# A minibinder interface on an Anaerotignum H-type lectin domain-containing protein

A methionine in a helix of the target, an H-type lectin domain-containing protein from Anaerotignum, meets both helix 2 and helix 4 of the 74-residue starting minibinder. The site also includes phenylalanines and acidic side chains.

Target sequence: MKPNADCTVFNRIYDPVNRKYNWQAKTINGVFWQGGTGAKVGKSGMREDNETIIFIPFSSVEQLTLLPEDKIIRGISNATSPDGLKGVLTVMAVDTFDFGSPDMQHWEVVAK

Starting binder sequence: MNEYERIFADRELRRKFFSAIYSLLYEIENEEDYRRLISFLFEVYDDLENPRNKAILKFHYGLFLEEYERRLRR

Folding the sequences together gives this model.
């Protein structure tokens, strides 16, 4: 099975000296990017689901240090900050799927 | 909305669903049981309506297929 994308993540790092958040950027080659539907078909009162799911194989990165409020974009970027970039998503949740063989293991990232 | 859509919409239930399926993969001792598991996943796929949930299942199905093929080569 072949990945369909790459991504760039921005970890939010609190700087206690300057009392502000900075960003640490990292690129990841080989992820499975499943965009949110953007379904407006919920006129019947159904909750709209704009979340994006990104599957990141353990083989694509040695350690994923992604937490809620971090940022993620599709594609490789040399930016050091998410500020001003288009298509920036906020990480909502990260689940570790460490079941099965090593080749089956991955993270599941929910972002919107 | 069917029960699989409810399971896939809830992160905890979705994780538990796949954790159980992954465990079954290691309990499978013959091709007949494997085919039954795959047939079940196919039925779930057909019952799902949300394209995102279908894509999630397709990703895991791909992992299961590759893992089974690796076992056959052992």

All structures and effects on binding here are computational predictions rather than measurements. Each trial makes two replacements in the parent, the best design so far, so explanations that single out either one are inferences.

## The contacting helices

Trial 1 makes R52H/I56L. Binder Arg52 forms salt bridges with target Asp49 and Glu51, and binder Ile56 rests on target Phe55. The change seems to hurt predicted binding. Both new residues touch target Ile53 and the leucine retains Phe55, but the salt bridges vanish, probably because a mostly neutral histidine is a poor partner for acids.

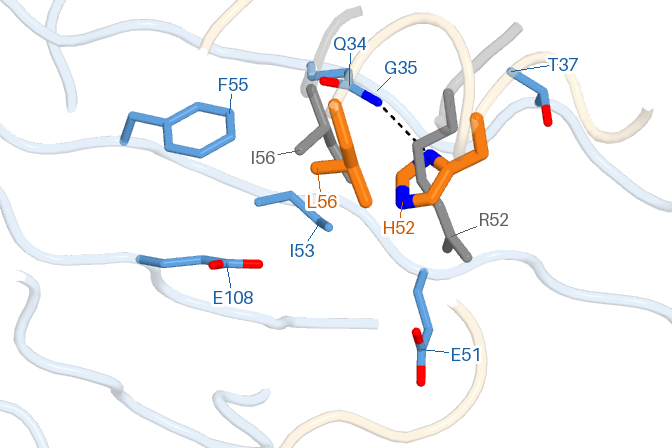
R52H/I56L, with old side chains gray, new ones orange, and target residues including Glu51, Ile53 and Phe55 blue. Each close-up shows one of several predicted models, with close polar atoms joined by dashes; the discussion ignores those that don't recur across predictions.

Trial 2 makes R11A/F18P. Binder Arg11 touches target Ala93 and pairs with Asp95, while binder Phe18 has no consistent contact. Relative to the parent, the pair is predicted to be detrimental. The alanine loses both contacts, and the proline meets target Phe99. Lost charge or proline's distortion of helix 2 could be responsible.

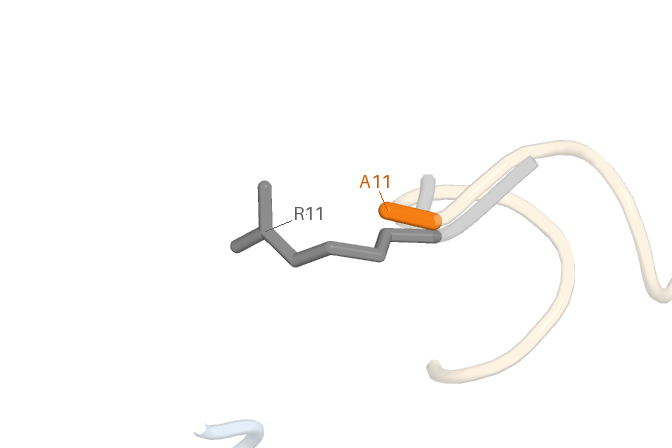
R11A, with the parent laid onto the new pose.

Trial 3 makes P51R/F59Y. Binder Pro51 lacks a stable contact, while binder Phe59 sits among target Met1, Phe32, Phe55 and His106. Predicted binding goes up greatly, and this design becomes the parent. The arginine reaches target Thr37 and Lys40 and pairs with Glu48, while the tyrosine keeps the same neighbours. The added loop contacts plausibly help, though the tyrosine hydroxyl may also contribute.

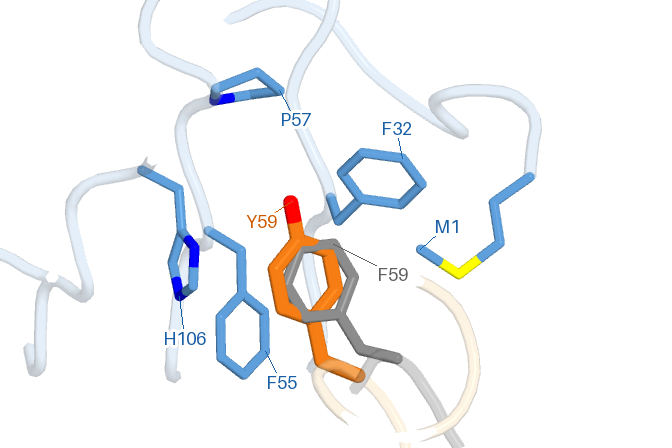
F59Y among target Met1, Phe32, Phe55, Pro57 and His106.

Trial 4 makes Y26L/A55I. Binder Tyr26 hydrogen-bonds to the backbone of target Ser101, and binder Ala55 grazes target Gln34, Thr37, Ile53 and Phe55. When these replacements are made, modelled binding goes down. The leucine touches target Gly100 and the isoleucine Gln34. Losing the hydrogen bond, or adding bulk at the alanine, may outweigh that packing.

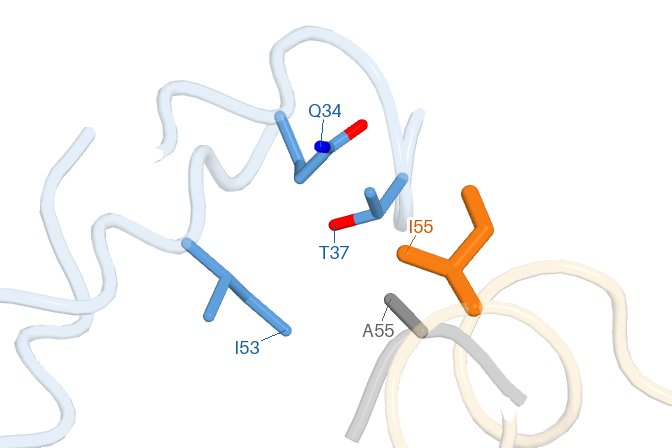
A55I beside target Gln34, Thr37 and Ile53.

## Helix 2 and the target's Asp95–Met104 segment

Trial 5 makes R15N/K54E. Binder Arg15 bonds to the backbone of target Thr96, lies against Phe97 and Phe99, and pairs with Asp98. Binder Lys54 has no regular partner. With these introduced, predicted affinity falls sharply. The asparagine only brushes target Phe97, while the glutamate pairs with target Lys43. Asparagine is probably too short, as well as uncharged, to do arginine's several jobs.

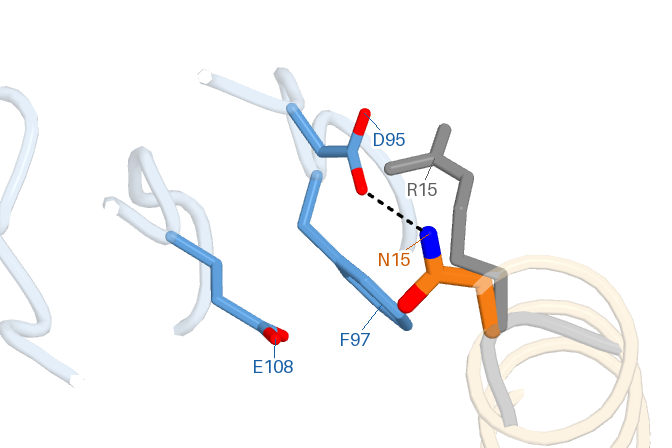
R15N near target Asp95, Phe97 and Glu108, with the parent laid onto the new pose.

Trial 6 makes L25F/F64I. Binder Leu25 rests against target Met104, which binder Phe64 skims. The replacements severely compromise computed affinity. Both positions keep similar contacts, which leaves the result poorly explained, although binder Arg15 loses target Asp98 and Phe99. Packing between the binder's helices may have changed.

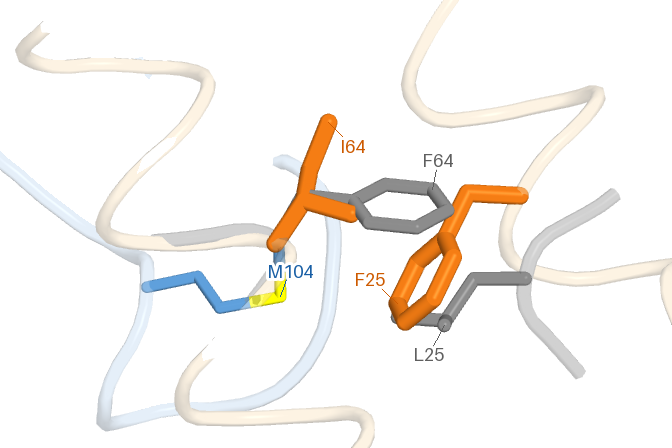
L25F/F64I beside target Met104.

Trial 7 makes R14M/R70K. Binder Arg14 pairs with target Asp95, and binder Arg70 both lies against and pairs with target Asp103. The change appears to weaken predicted binding. The methionine trades a salt bridge for contact with target Phe97, while the lysine keeps its bridge but loses the packing. Either loss could matter.

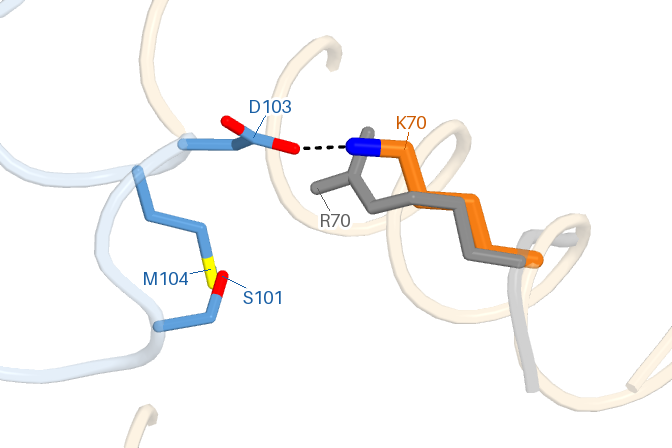
R70K near target Ser101, Asp103 and Met104.

## Helix 4, the aromatic patch and nearby acids

Trial 8 makes R51N/Y59S. Binder Arg51 engages target Thr37, Lys40 and Glu48, and binder Tyr59 covers the target's aromatic patch of Phe32, Phe55 and His106, along with Met1. The pair is expected to be highly detrimental to binding. The variant cannot be placed reliably, so its contacts are unknown. Shortening both side chains plausibly removes substantial packing.

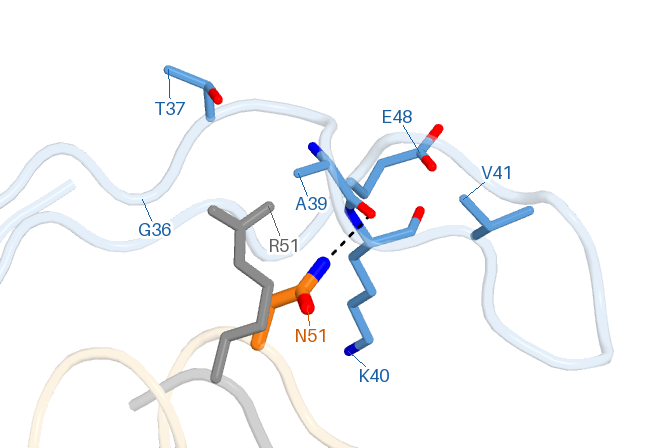
R51N with target Thr37, Lys40, Val41 and Glu48.

Trial 9 makes R52D/R70H. Binder Arg52 and Arg70 pair with target Glu51 and Asp103, respectively. Predicted binding drops steeply. The aspartate only grazes the target from Gln34 to Thr37 and at Arg47, and the histidine finds no lasting contact. Removing salt bridges at both ends of helix 4 is a likely cause.

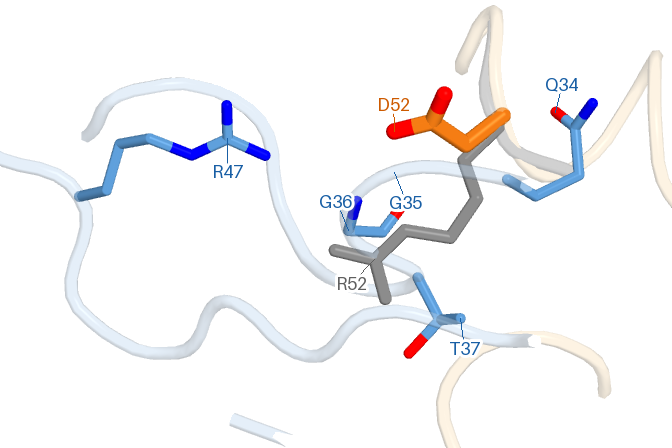
R52D near target Gln34, Thr37 and Arg47, with the parent laid onto the new pose.

Trial 10 makes Y22E/R52E. Binder Tyr22 lies against target Phe99 and Met104, and binder Arg52 pairs with target Glu51. Making these replacements sends modelled binding far down. Binder Glu22 keeps the tyrosine's neighbours and bonds to the backbone of target Gly100, while binder Glu52 sits close to target Glu51. Repulsion there, and a charge against nonpolar side chains at position 22, may both be costly.

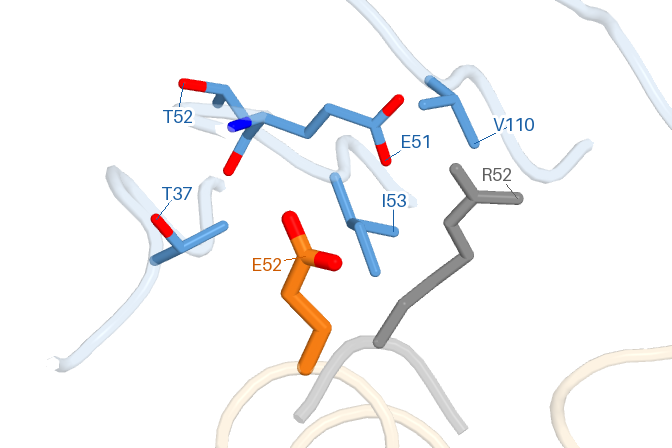
R52E near target Thr37, Glu51, Ile53 and Val110.

Trial 11 makes Y59N/G62F. Binder Tyr59 occupies the aromatic patch, and binder Gly62 lightly touches target Met1. With both introduced, computed affinity falls greatly. No dependable binding position emerges. A small polar residue probably covers the patch poorly, and the added phenylalanine may crowd the target's N-terminus.

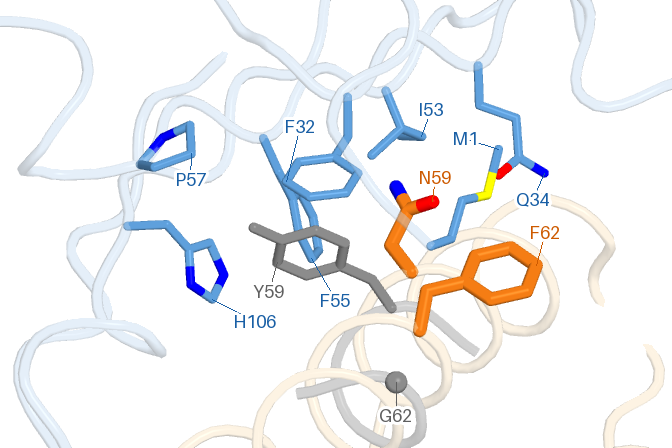
Y59N/G62F with target Met1, Phe32, Phe55 and His106.

## The flanking loops and central strands

Trial 12 makes R14K/R51L. Binder Arg14 pairs with target Asp95, while binder Arg51 touches target Thr37 and Lys40 and pairs with Glu48. The replacements boost predicted affinity, and this design becomes the parent. The lysine bridges target Asp95 and Glu108. The leucine gives up Glu48 but nestles against target Thr37, Ala39, Lys40 and Val41, with a backbone-to-backbone hydrogen bond to Ala39. A closer fit to this loop, the extra bridge, or both may explain the gain.

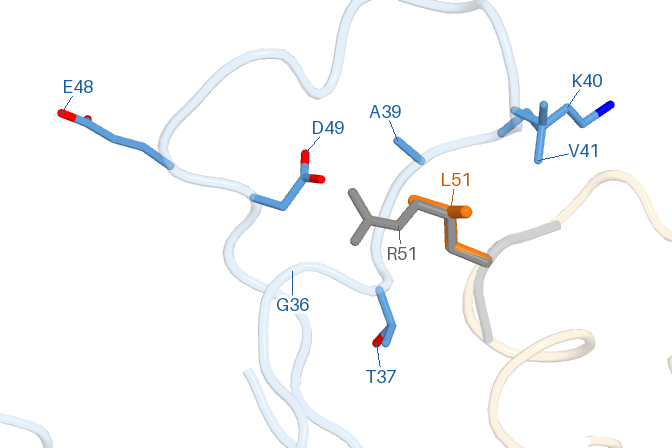
R51L beside target Thr37, Ala39, Lys40 and Val41.

Trial 13 makes R15K/H60N. Binder Arg15 engages target Thr96, Asp98 and Phe99, and binder His60 rests on target Phe97. The change seems to hurt modelled binding badly. The variant's placement is too uncertain to assign contacts. Lysine keeps the charge, so the loss may reflect arginine's hydrogen-bonding geometry or the missing histidine ring.

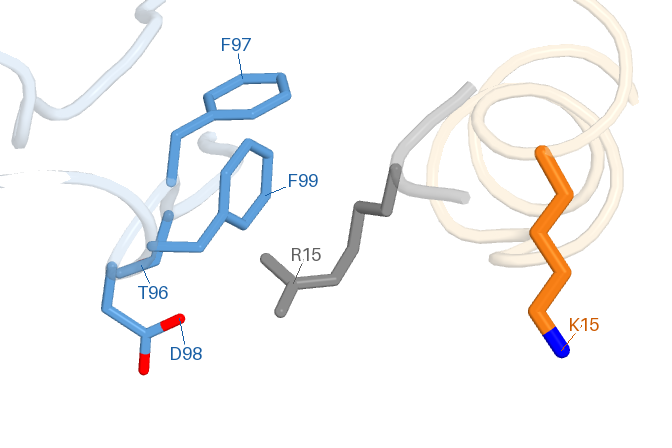
R15K near target Thr96 to Phe99, with the variant laid onto the parent's pose.

Trial 14 makes S19Y/Y59L. Binder Ser19 touches target Phe99, and binder Tyr59 covers the aromatic patch. Against the parent, the pair is predicted to be strongly detrimental. The new tyrosine still meets Phe99. The leucine touches target Gln34, Ile53 and Phe55 but leaves Met1, Phe32 and His106, and backbone bonds to target Ala39 and Val41 disappear. Hydrophobicity alone may not suffice at position 59, though bulk at 19 could also interfere.

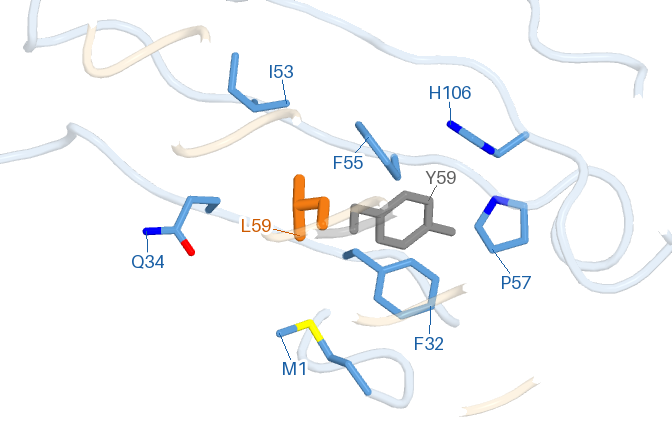
Y59L among target Phe32, Gln34, Ile53, Phe55 and His106.

Trial 15 makes Y22F/H60N. Binder Tyr22 contacts target Phe99, Gly100 and Met104, and binder His60 contacts target Phe97. Computed binding goes down sharply. The model offers no trustworthy arrangement, so contacts cannot explain the result, but the recurrence of H60N casts suspicion on it.

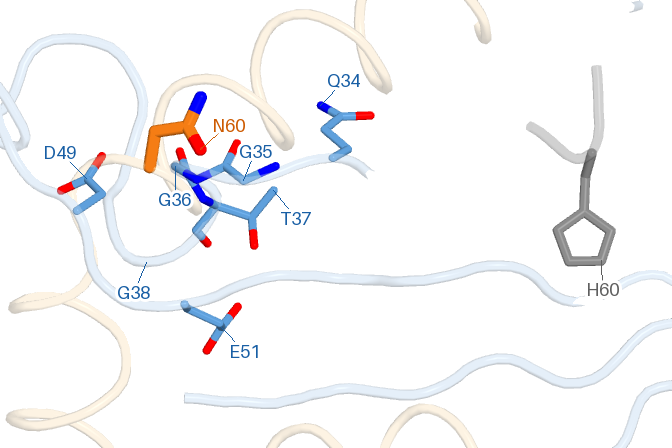
H60N, with the variant laid onto the parent's pose and target Gln34, Thr37, Asp49 and Glu51 drawn.

## Around target Met104

Trial 16 makes S19K/Y22F. Binder Ser19 and Tyr22 both touch target Phe99, and the tyrosine also reaches Gly100 and Met104. When these replacements are made, predicted binding stays about the same, and the parent is retained. The lysine keeps Phe99, and the phenylalanine keeps Gly100 and Met104. The tyrosine hydroxyl thus appears dispensable, further implicating H60N in trial 15.

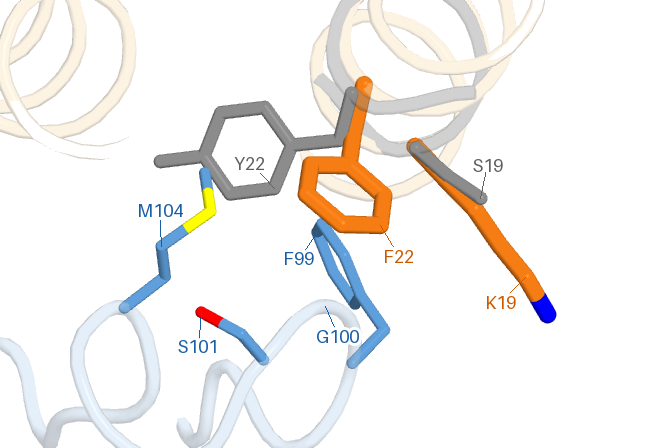
S19K/Y22F beside target Phe99, Gly100, Ser101 and Met104.

Trial 17 makes R11K/L63F. Binder Arg11 pairs with target Asp95, and binder Leu63 lies against target Met1 and Met104. With these introduced, expected affinity falls steeply. The lysine preserves the salt bridge, but the phenylalanine retains only Met104. Binder Glu66 also stops packing against target Met1, and binder Glu67 loses its hydrogen bond to target Ser101, suggesting that the larger ring disturbs this end of helix 4.

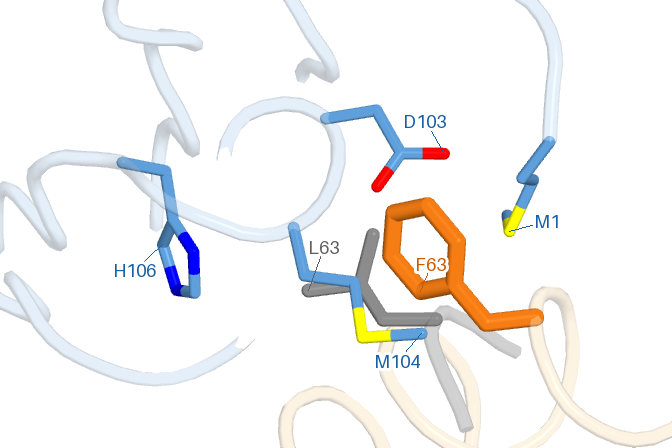
L63F near target Met1, Asp103, Met104 and His106.

## The whole interface

The best design comes from trial 12. It carries R14K/P51L/F59Y relative to the start and is predicted to bind far better, with a confidently modelled interface.

Final binder sequence: MNEYERIFADRELKRKFFSAIYSLLYEIENEEDYRRLISFLFEVYDDLENLRNKAILKYHYGLFLEEYERRLRR

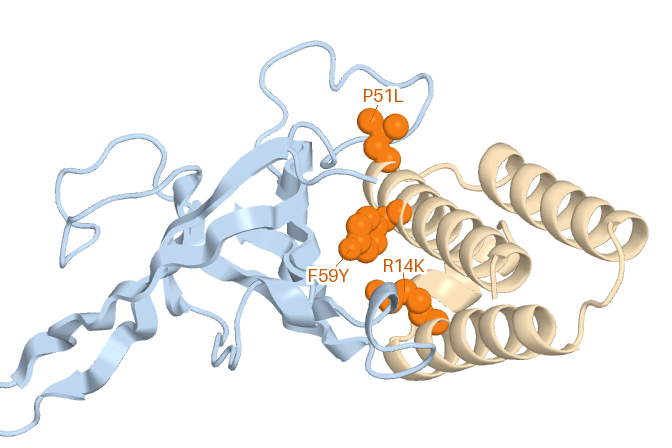
The final complex, with the target pale blue, the binder pale orange, and side chains differing from the start as orange spheres.

Within the limits of paired replacements, the predictions favor an aromatic residue at binder position 59 against target Phe32, Phe55 and His106, and leucine at 51 along the target's Thr37–Val41 loop. They also favor histidine at binder position 60 beside target Phe97, with an aromatic ring at 22 and leucines at 25 and 63 around target Met104.

Around this packing, they favor positive side chains facing the target's acids: binder Arg11 and Lys14 at Asp95, Arg15 at Asp98, Arg52 at Glu51, and Arg70 at Asp103. They disfavor designs with acids at binder position 52, nonaromatic residues at 59, asparagine at 15 or 60, proline within helix 2, or phenylalanine at 25 or 63.